# A helical minibinder on the strands and loops of UPF0125 protein HC809_12565

The binder covers a surface of strands and adjoining loops on UPF0125 protein HC809_12565, from Gammaproteobacteria. Exposed aromatic rings and small nonpolar patches lie there among acidic and basic side chains. All structures and binding outcomes described here are computed, and none comes from an experiment.

Target sequence: MSAIHIEVVFAKPERQWVVELELAAGATVNDALRAVAQREGFRELDLNAKTVGVWGRVIEDRMHVLADEDRVEIYRELTTDPMTARRERAAANQRRR

Starting binder, 63 residues: SELAELLARLRAAIRAGNAGMAAFLFNEIYERFPRDELERNPEFRELQRLYDEQKEERRRRRR

Predicted starting complex, target first:
């Protein structure tokens, strides 16, 4: 039974958490999230609400099987105010014009 | 544009090997722009490929 080495990252502008994991071959995104759920920096997160990516690609199915050296990226949830998020997109589009 | 500025910063973070900044910038981009728009953006897709190459490079270094 081989092991794979996985990096899980959650980052803010001024602070980041990076955890390296050793998981069984065949481990999934969900397995990586479970492994970090109790770690400092991650245990305060609502992981069910987060968007998750692997090497910069959003993963919708958390049963996605990880490869050795994959980087799982936990993205911040959108603001708690959906209207603020929509306003920010509208402002960004206006500046483009 | 805002997207172009974010993409430039993402490229720099990827080239620097800065895992935290790269993850932060992907997050900012996904938060601000629709995913279908990003998937059609050639520069964004190029950066995803550049990031994938780092994965392969890391695997080779472990040997």
């Amino acid at each position: 039974m081989s092991a794979i080495h996985i990096e899980v990252v959650f980052a803010k502008p001024e602070r980041q958490w990076v955890v390296e994991l050793e998981l069984a071959a065949g481990a999934t995104v969900n397995d990586a999230l479970r492994a970090v759920a109790q770690r400092e920096g991650f245990r305060e997160l609502d992981l069910n609400a987060k968007t998750v990516g692997v090497w910069g690609r959003v993963i919708e199915d958390r049963m996605h099987v990880l490869a050795d050296e994959d980087r799982v990226e936990i993205y911040r949830e959108l603001t708690t105010d959906p209207m603020t998020a929509r306003r920010e997109r509208a402002a960004a589009n206006q500046r483009r014009r | 544009s805002e997207l172009a500025e974010l993409l430039a910063r993402l490229r720099a973070a990827i080239r620097a090997g800065n895992a935290g900044m790269a993850a932060f910038l992907f997050n900012e981009i996904y938060e601000r722009f629709p995913r279908d728009e990003l998937e059609r953006n050639p520069e964004f897709r190029e950066l995803q490929r550049l990031y994938d190459e780092q994965k392969e490079e890391r695997r080779r270094r472990r040997r």

The binder's second helix lies across target Val9, Ala11, Tyr75 and Arg76, while its fourth helix meets target Trp55 and the charges around it. Substitutions always refer to the binder. Each variant is compared with the template, the best design up to that point.

## Ala23Ser, Phe26Ala and Glu31Pro

This variant is predicted to weaken binding sharply, and no reliable pose emerges. In the template, Ala23 rests on target Val9 and Glu73, Phe26 covers target Gly56 and Tyr75, and Glu31 pairs with target Arg76. Lost nonpolar surface and a helix-disrupting proline are both plausible causes.

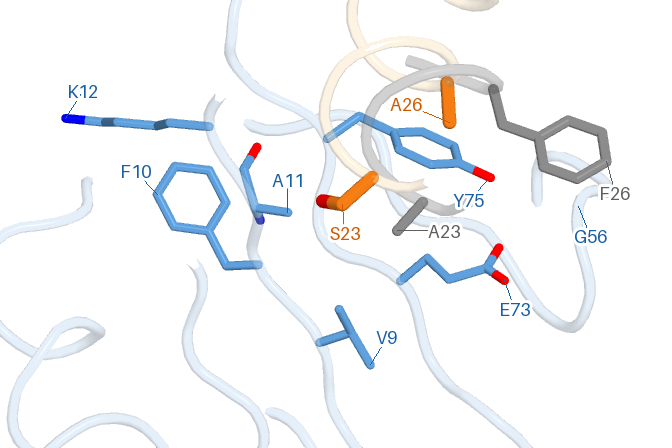
Ala23Ser and Phe26Ala, laid onto the template's pose near target Val9, Gly56 and Tyr75, with old side chains gray, new ones orange and target residues blue. These views use one predicted model apiece and draw its polar contacts as dashes; only those that persist from model to model count as bonds in the text.

## Ala19Val, Phe24Val, Phe26Arg and Glu28Arg

Together these are predicted to diminish binding greatly. Val19 adds contact with target Val9, and Arg26 hydrogen-bonds to the target Gly56 backbone. However, Val24 no longer reaches target Arg76, and reversing the charge at 28 removes a salt bridge to that arginine. The pose shifts, and Ala23 loses its packing.

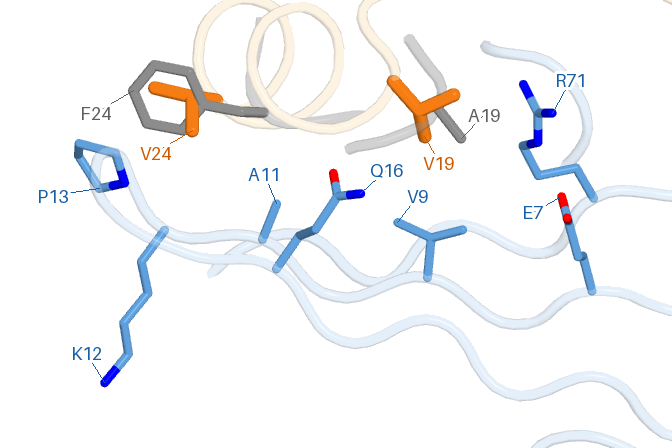
Phe24Val and Ala19Val beside target Val9, Ala11, Pro13 and Arg71.

## Phe33Leu, Arg35Glu and Arg62Glu

A large loss of binding is predicted, with no dependable pose. Phe33 has no steady target contact, but Arg35 and Arg62 pair with target Glu60 and Glu69, respectively. Both reversals would set acid against acid, a likely source of repulsion.

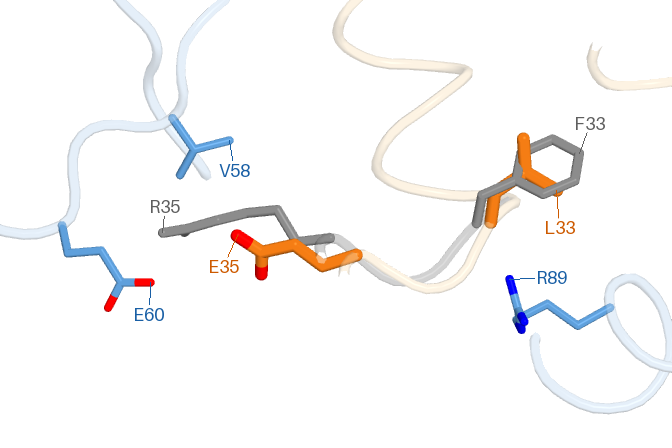
Arg35Glu and Phe33Leu, laid onto the template's pose near target Val58, Glu60 and Arg89.

## Tyr30Ser, Arg35Met, Phe44Leu and Arg62Gln

This set is also predicted to weaken binding severely, leaving the pose uncertain. The same two arginines lose their charge, and serine is too short to replace Tyr30, which packs on target Val58 and Tyr75 and hydrogen-bonds to the target Gly56 backbone. Phe44 lies outside the steady contacts.

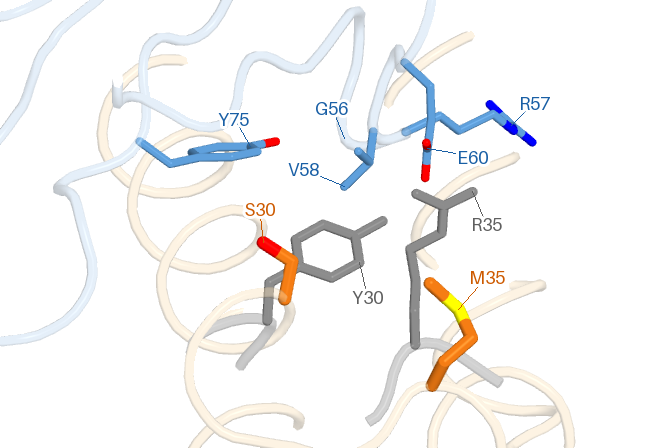
Tyr30Ser and Arg35Met, laid onto the template's pose near target Gly56, Val58, Glu60 and Tyr75.

## Glu28Leu, Glu31Tyr and Tyr51Arg

The three substitutions are predicted to diminish binding. Leu28 and Tyr31 pack on target Leu78, and Tyr31 hydrogen-bonds to target Thr51, but both salt bridges to target Arg76 disappear. Tyr51 hydrogen-bonds to target Arg71 and Glu73, whereas its replacement pairs with the glutamate and brings like charge near the arginine. Tyr30 also loses its hydrogen bond and some packing.

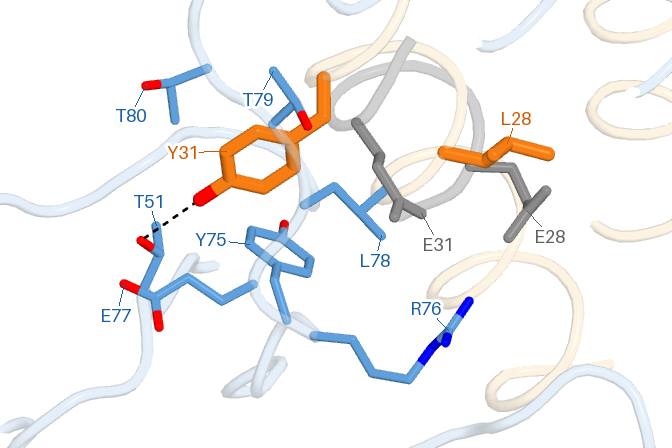
Glu31Tyr and Glu28Leu near target Thr51, Arg76 and Leu78.

## Asn27Ser, Glu31Ser, Arg49Ala and Lys55Glu

This combination is predicted to strengthen binding and becomes the template. Ser27 preserves the asparagine's packing on target Tyr75 and its hydrogen bond to the target Arg76 backbone. Ser31 gives up a salt bridge, and position 49 stays clear of the target. Glu55 still lies on target Trp55, though close to the like charge of target Asp70, which gains a salt bridge from binder Arg59. That new pair may help, but no single substitution can be credited.

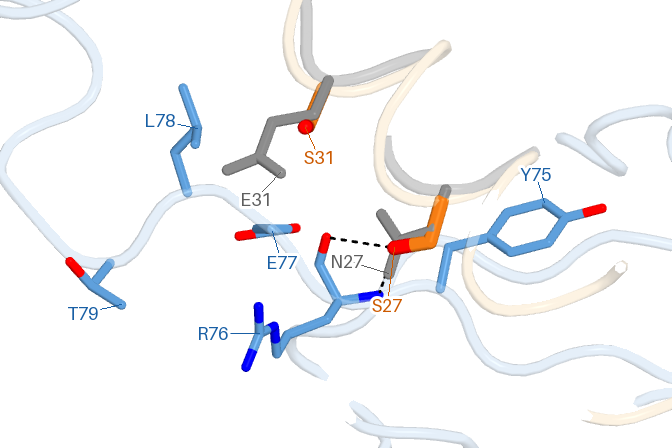
Glu31Ser and Asn27Ser beside target Tyr75, Arg76 and Leu78.

## Phe24Met, Tyr30Phe, Asp52Ile and Arg59His

Binding is predicted to weaken. Met24 and Phe30 retain the earlier packing, but phenylalanine has no hydroxyl to offer the target Gly56 backbone. Ile52 trades a salt bridge with target Arg57 for contact with target Trp55. His59 loses the links to target Asp68 and Asp70, and the pose shifts. The added packing apparently cannot replace these polar contacts.

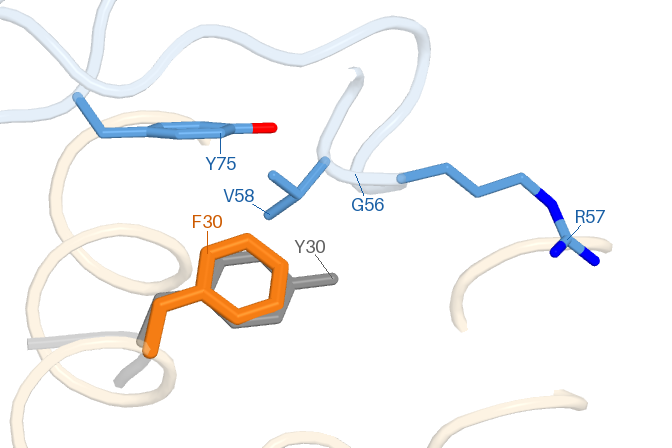
Tyr30Phe beside target Gly56, Val58 and Tyr75.

## Met21Ala, Phe24Met, Glu55Asp and Arg62Gly

These changes are predicted to diminish binding. Positions 21, 24 and 55 keep much the same contacts. Gly62, however, abandons the arginine's hydrogen bond to target His5 and salt bridge to target Glu69, and glycine may also loosen the helix end.

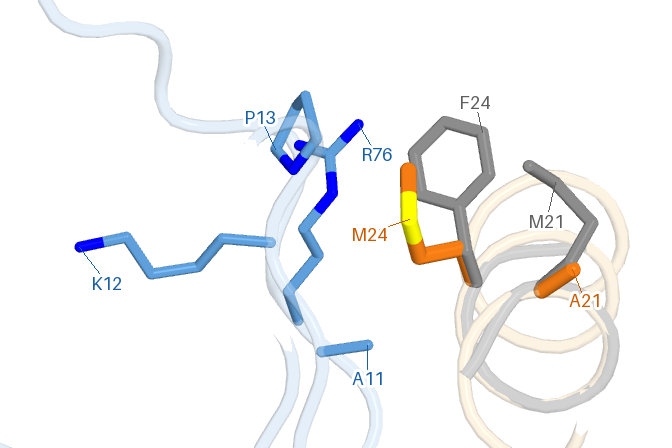
Phe24Met and Met21Ala near target Ala11, Lys12 and Pro13, with the old binder laid onto the new pose.

## Arg58Phe

On its own, Arg58Phe is predicted to weaken binding. The arginine lies on target Trp55 and forms salt bridges with target Glu7 and Glu69. Phenylalanine touches all three but pairs with neither acid. Positive charge therefore seems valuable here, even with target Arg71 nearby.

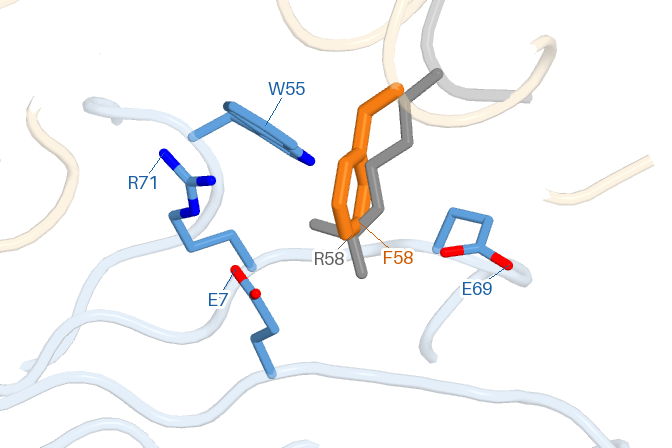
Arg58Phe among target Glu7, Trp55, Glu69 and Arg71.

## Ala19Tyr, Ala23Trp and Ser27Met

Predicted binding falls steeply, and the binder finds no convincing pose. The three small template residues sit directly against the target strands, at Arg71, Val9 and Tyr75 respectively. Larger side chains probably prevent the helix from lying so close.

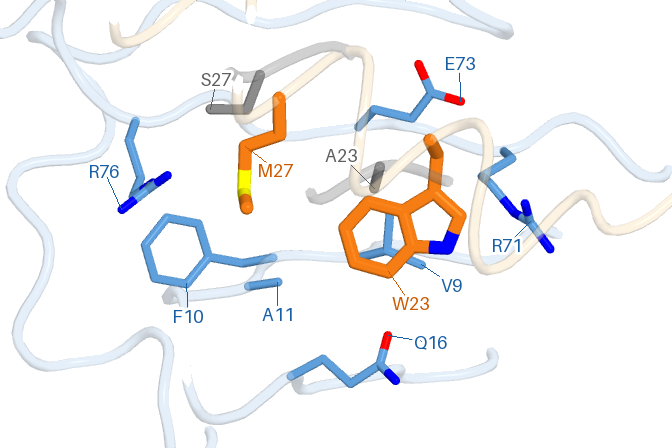
Ala23Trp and Ser27Met near target Val9, Ala11, Glu73 and Arg76.

## Phe24Tyr

Phe24Tyr is predicted to leave binding essentially unchanged, and the template stays. Either ring packs on target Ala11, Lys12 and Pro13, and the added hydroxyl gains no partner.

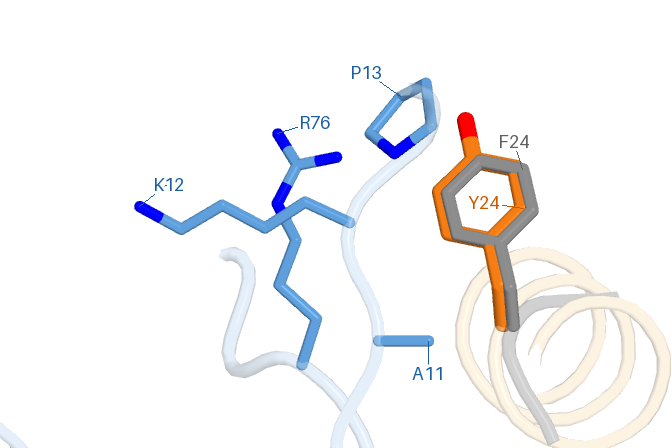
Phe24Tyr against target Ala11, Lys12 and Pro13.

## Tyr30Leu, Arg32Lys and Arg62Ser

This trio is predicted to diminish binding greatly. Leu30 still packs on target Val58 and Tyr75 but cannot make the hydrogen bond to target Gly56. Position 32 loses its backbone hydrogen bond to target Arg89, and Ser62 reaches neither target His5 nor Glu69. Polar anchors thus vanish from both helices.

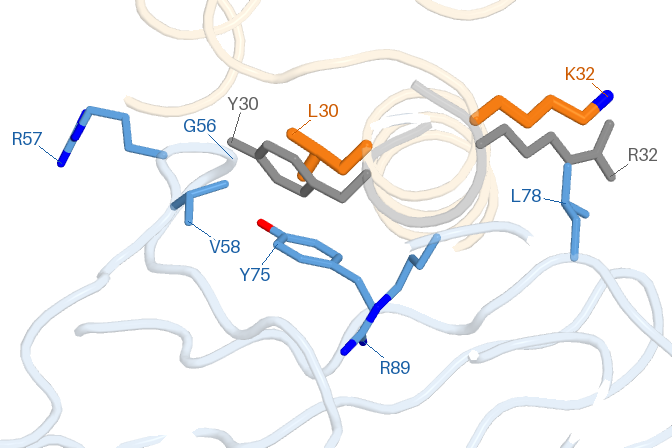
Tyr30Leu and Arg32Lys near target Gly56, Val58, Tyr75 and Arg89.

## Met21Leu, Ser31Gly, Asp52Glu and Glu55Asp

Weaker binding is predicted. Positions 21 and 31 only graze the target before and after. Glu52 keeps its charge yet loses the salt bridge to target Arg57, suggesting that length matters. Asp55 sits near both target Glu69 and Asp70, and binder Arg58 loses its pairing with target Glu7.

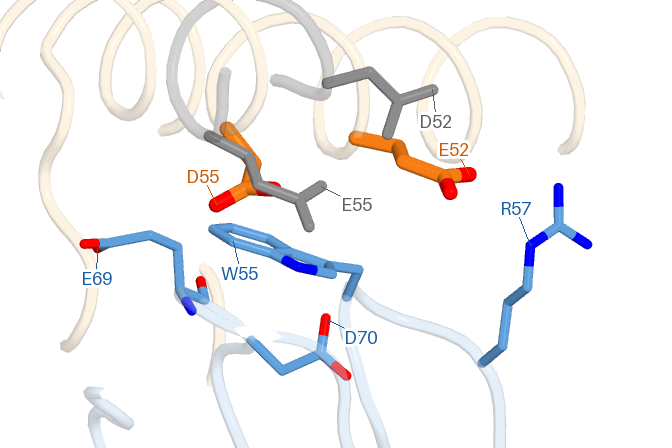
Glu55Asp and Asp52Glu near target Trp55, Arg57, Glu69 and Asp70.

## Asn18Asp, Ala19Val and Tyr51Arg

The variant is predicted to weaken binding markedly. Position 18 remains peripheral, while Val19 adds contact with target Val9 and Ala23 loses target Glu73. Arg51 again swaps the tyrosine's two hydrogen bonds for a salt bridge with target Glu73, close to target Arg71. A neutral hydroxyl probably suits this mixed pair of charges better.

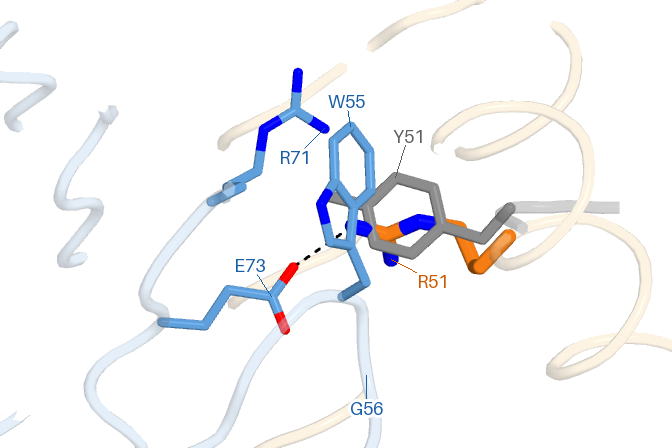
Tyr51Arg beside target Trp55, Gly56, Arg71 and Glu73.

## Phe24Tyr, Leu25Ala and Arg32Lys

These substitutions are predicted to boost binding and are carried forward. Tyr24 packs as before, while Ala25 and Lys32 make no steady target contact. Elsewhere, Asn18 gains a hydrogen bond to target Gln16 and Ser27 packs on target Arg76, although Glu28 loses its salt bridge. Since Phe24Tyr alone is neutral, the other changes probably contribute, in a way the contacts do not clearly explain.

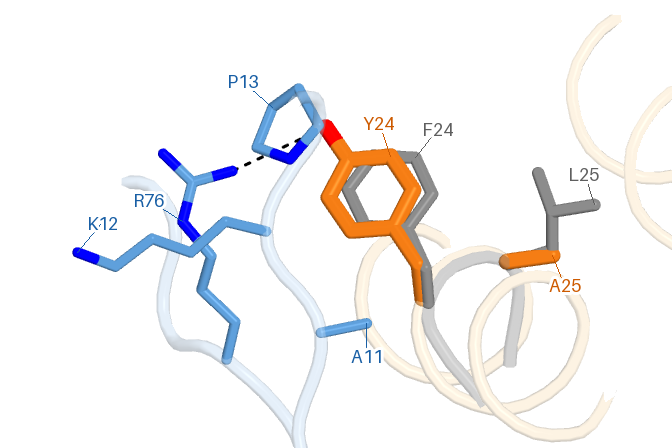
Phe24Tyr and Leu25Ala near target Ala11, Lys12, Pro13 and Arg76.

## Tyr24Leu, Glu55Asp and Arg59Lys

This variant is predicted to diminish binding. Leu24 touches the same residues as the ring, and Asp55 adds a hydrogen bond to target Trp55. Lys59 keeps the salt bridge to target Asp70 but drops the hydrogen bond to the target Asp68 backbone. Arginine's branched tip may be better at serving both partners.

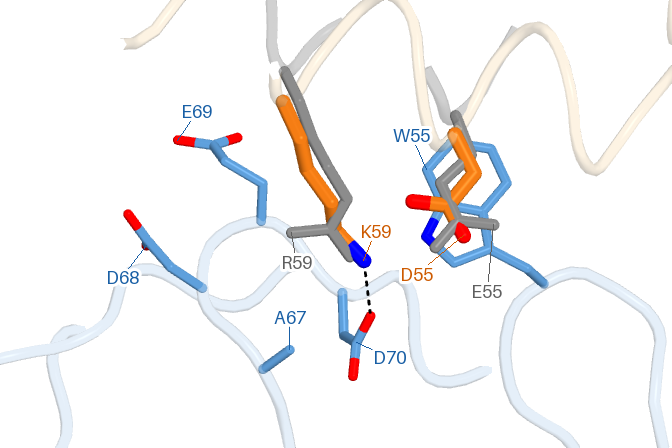
Arg59Lys and Glu55Asp near target Trp55, Asp68, Glu69 and Asp70.

## Tyr30His

Tyr30His alone is predicted to strengthen binding, giving a new template. Histidine keeps both the hydrogen bond to the target Gly56 backbone and the packing on target Val58 and Tyr75. Nearby, binder Gln48 moves its hydrogen bond from the backbone of target Gly56 to that of Trp55. The smaller ring may let the helices settle more favorably, though the contacts reveal no obvious gain.

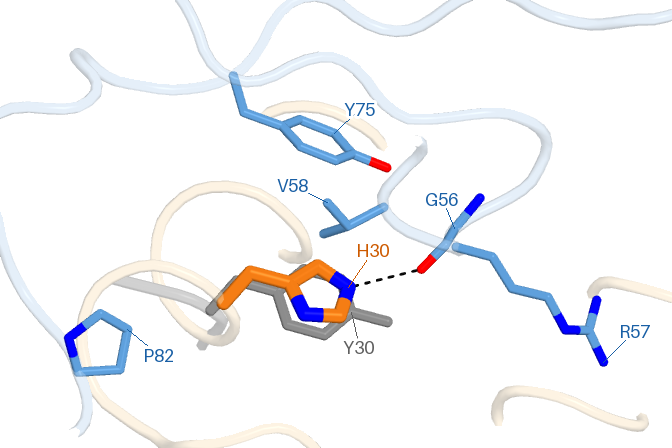
Tyr30His beside target Gly56, Val58 and Tyr75.

## His30Tyr, Glu53Arg and Arg58Phe

Together these are predicted to weaken binding, and the pose shifts. Tyrosine returns to position 30 with the same partners, position 53 makes no steady contact, and Phe58 forfeits the salt bridges to target Glu7 and Glu69. The result agrees with the single substitutions at 30 and 58.

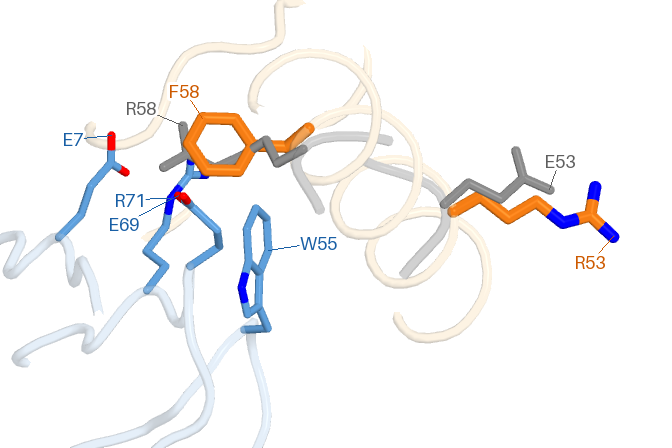
Arg58Phe and Glu53Arg near target Glu7, Trp55, Glu69 and Arg71.

## Ala19Asp, Lys32Met and Asp36Tyr

The model predicts diminished binding. Asp19 gains a salt bridge with target Arg71, but leaves target Val9 and approaches the like charge of target Glu7, which may outweigh that gain. Met32 packs on target Arg89 in place of a backbone hydrogen bond seen in this template, and position 36 stays off the target.

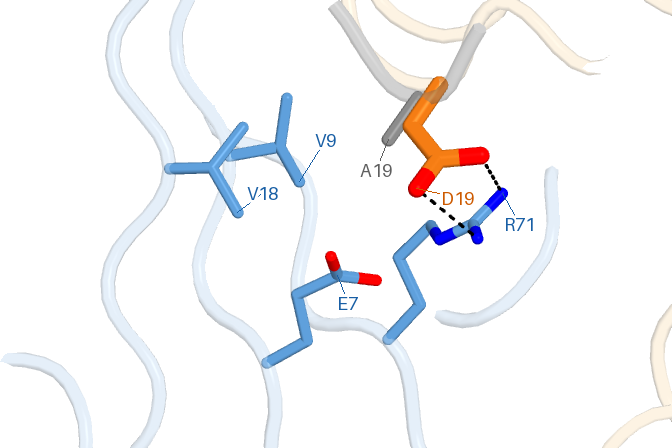
Ala19Asp among target Glu7, Val9 and Arg71.

## What the target asks of a binder

The best design carries Phe24Tyr, Leu25Ala, Asn27Ser, Tyr30His, Glu31Ser, Arg32Lys, Arg49Ala and Lys55Glu. It is predicted to bind far more strongly than the starting binder, with a confidently modelled interface.

Final binder: SELAELLARLRAAIRAGNAGMAAYAFSEIHSKFPRDELERNPEFRELQALYDEQEEERRRRRR

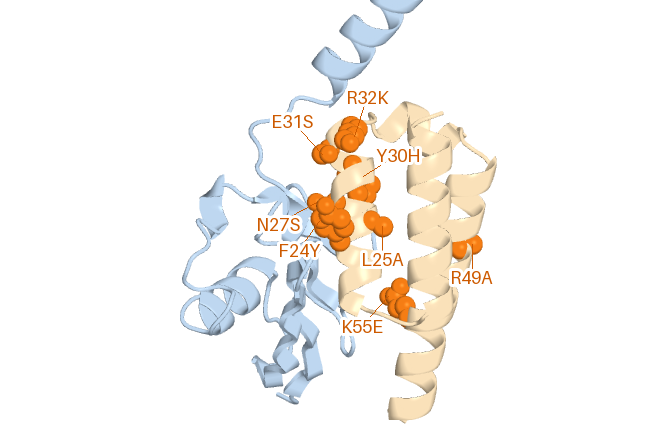
The final complex, with the target pale blue, the binder pale orange and side chains that differ from the start as orange spheres.

Along the second helix, the predictions favor small residues at 19, 23 and 27, against the target strands, and aromatic rings at 24 and 26. Position 30 appears to need a ring that both packs on target Val58 and Tyr75 and hydrogen-bonds to target Gly56, with histidine preferred to tyrosine.

Around target Trp55, they favor Tyr51 for target Arg71 and Glu73, Asp52 for target Arg57, and arginines at 58, 59 and 62 for the acidic patch of target Glu7 and Asp68 to Asp70. Binder Arg35 similarly complements target Glu60.

The preferences at 30 and 58 rest on single substitutions, while most others are inferred from combined changes. On that evidence, the predictions argue against bulk beside the strands, proline within the contact helix, neutralizing or reversing the interface arginines, and trading polar anchors for packing alone.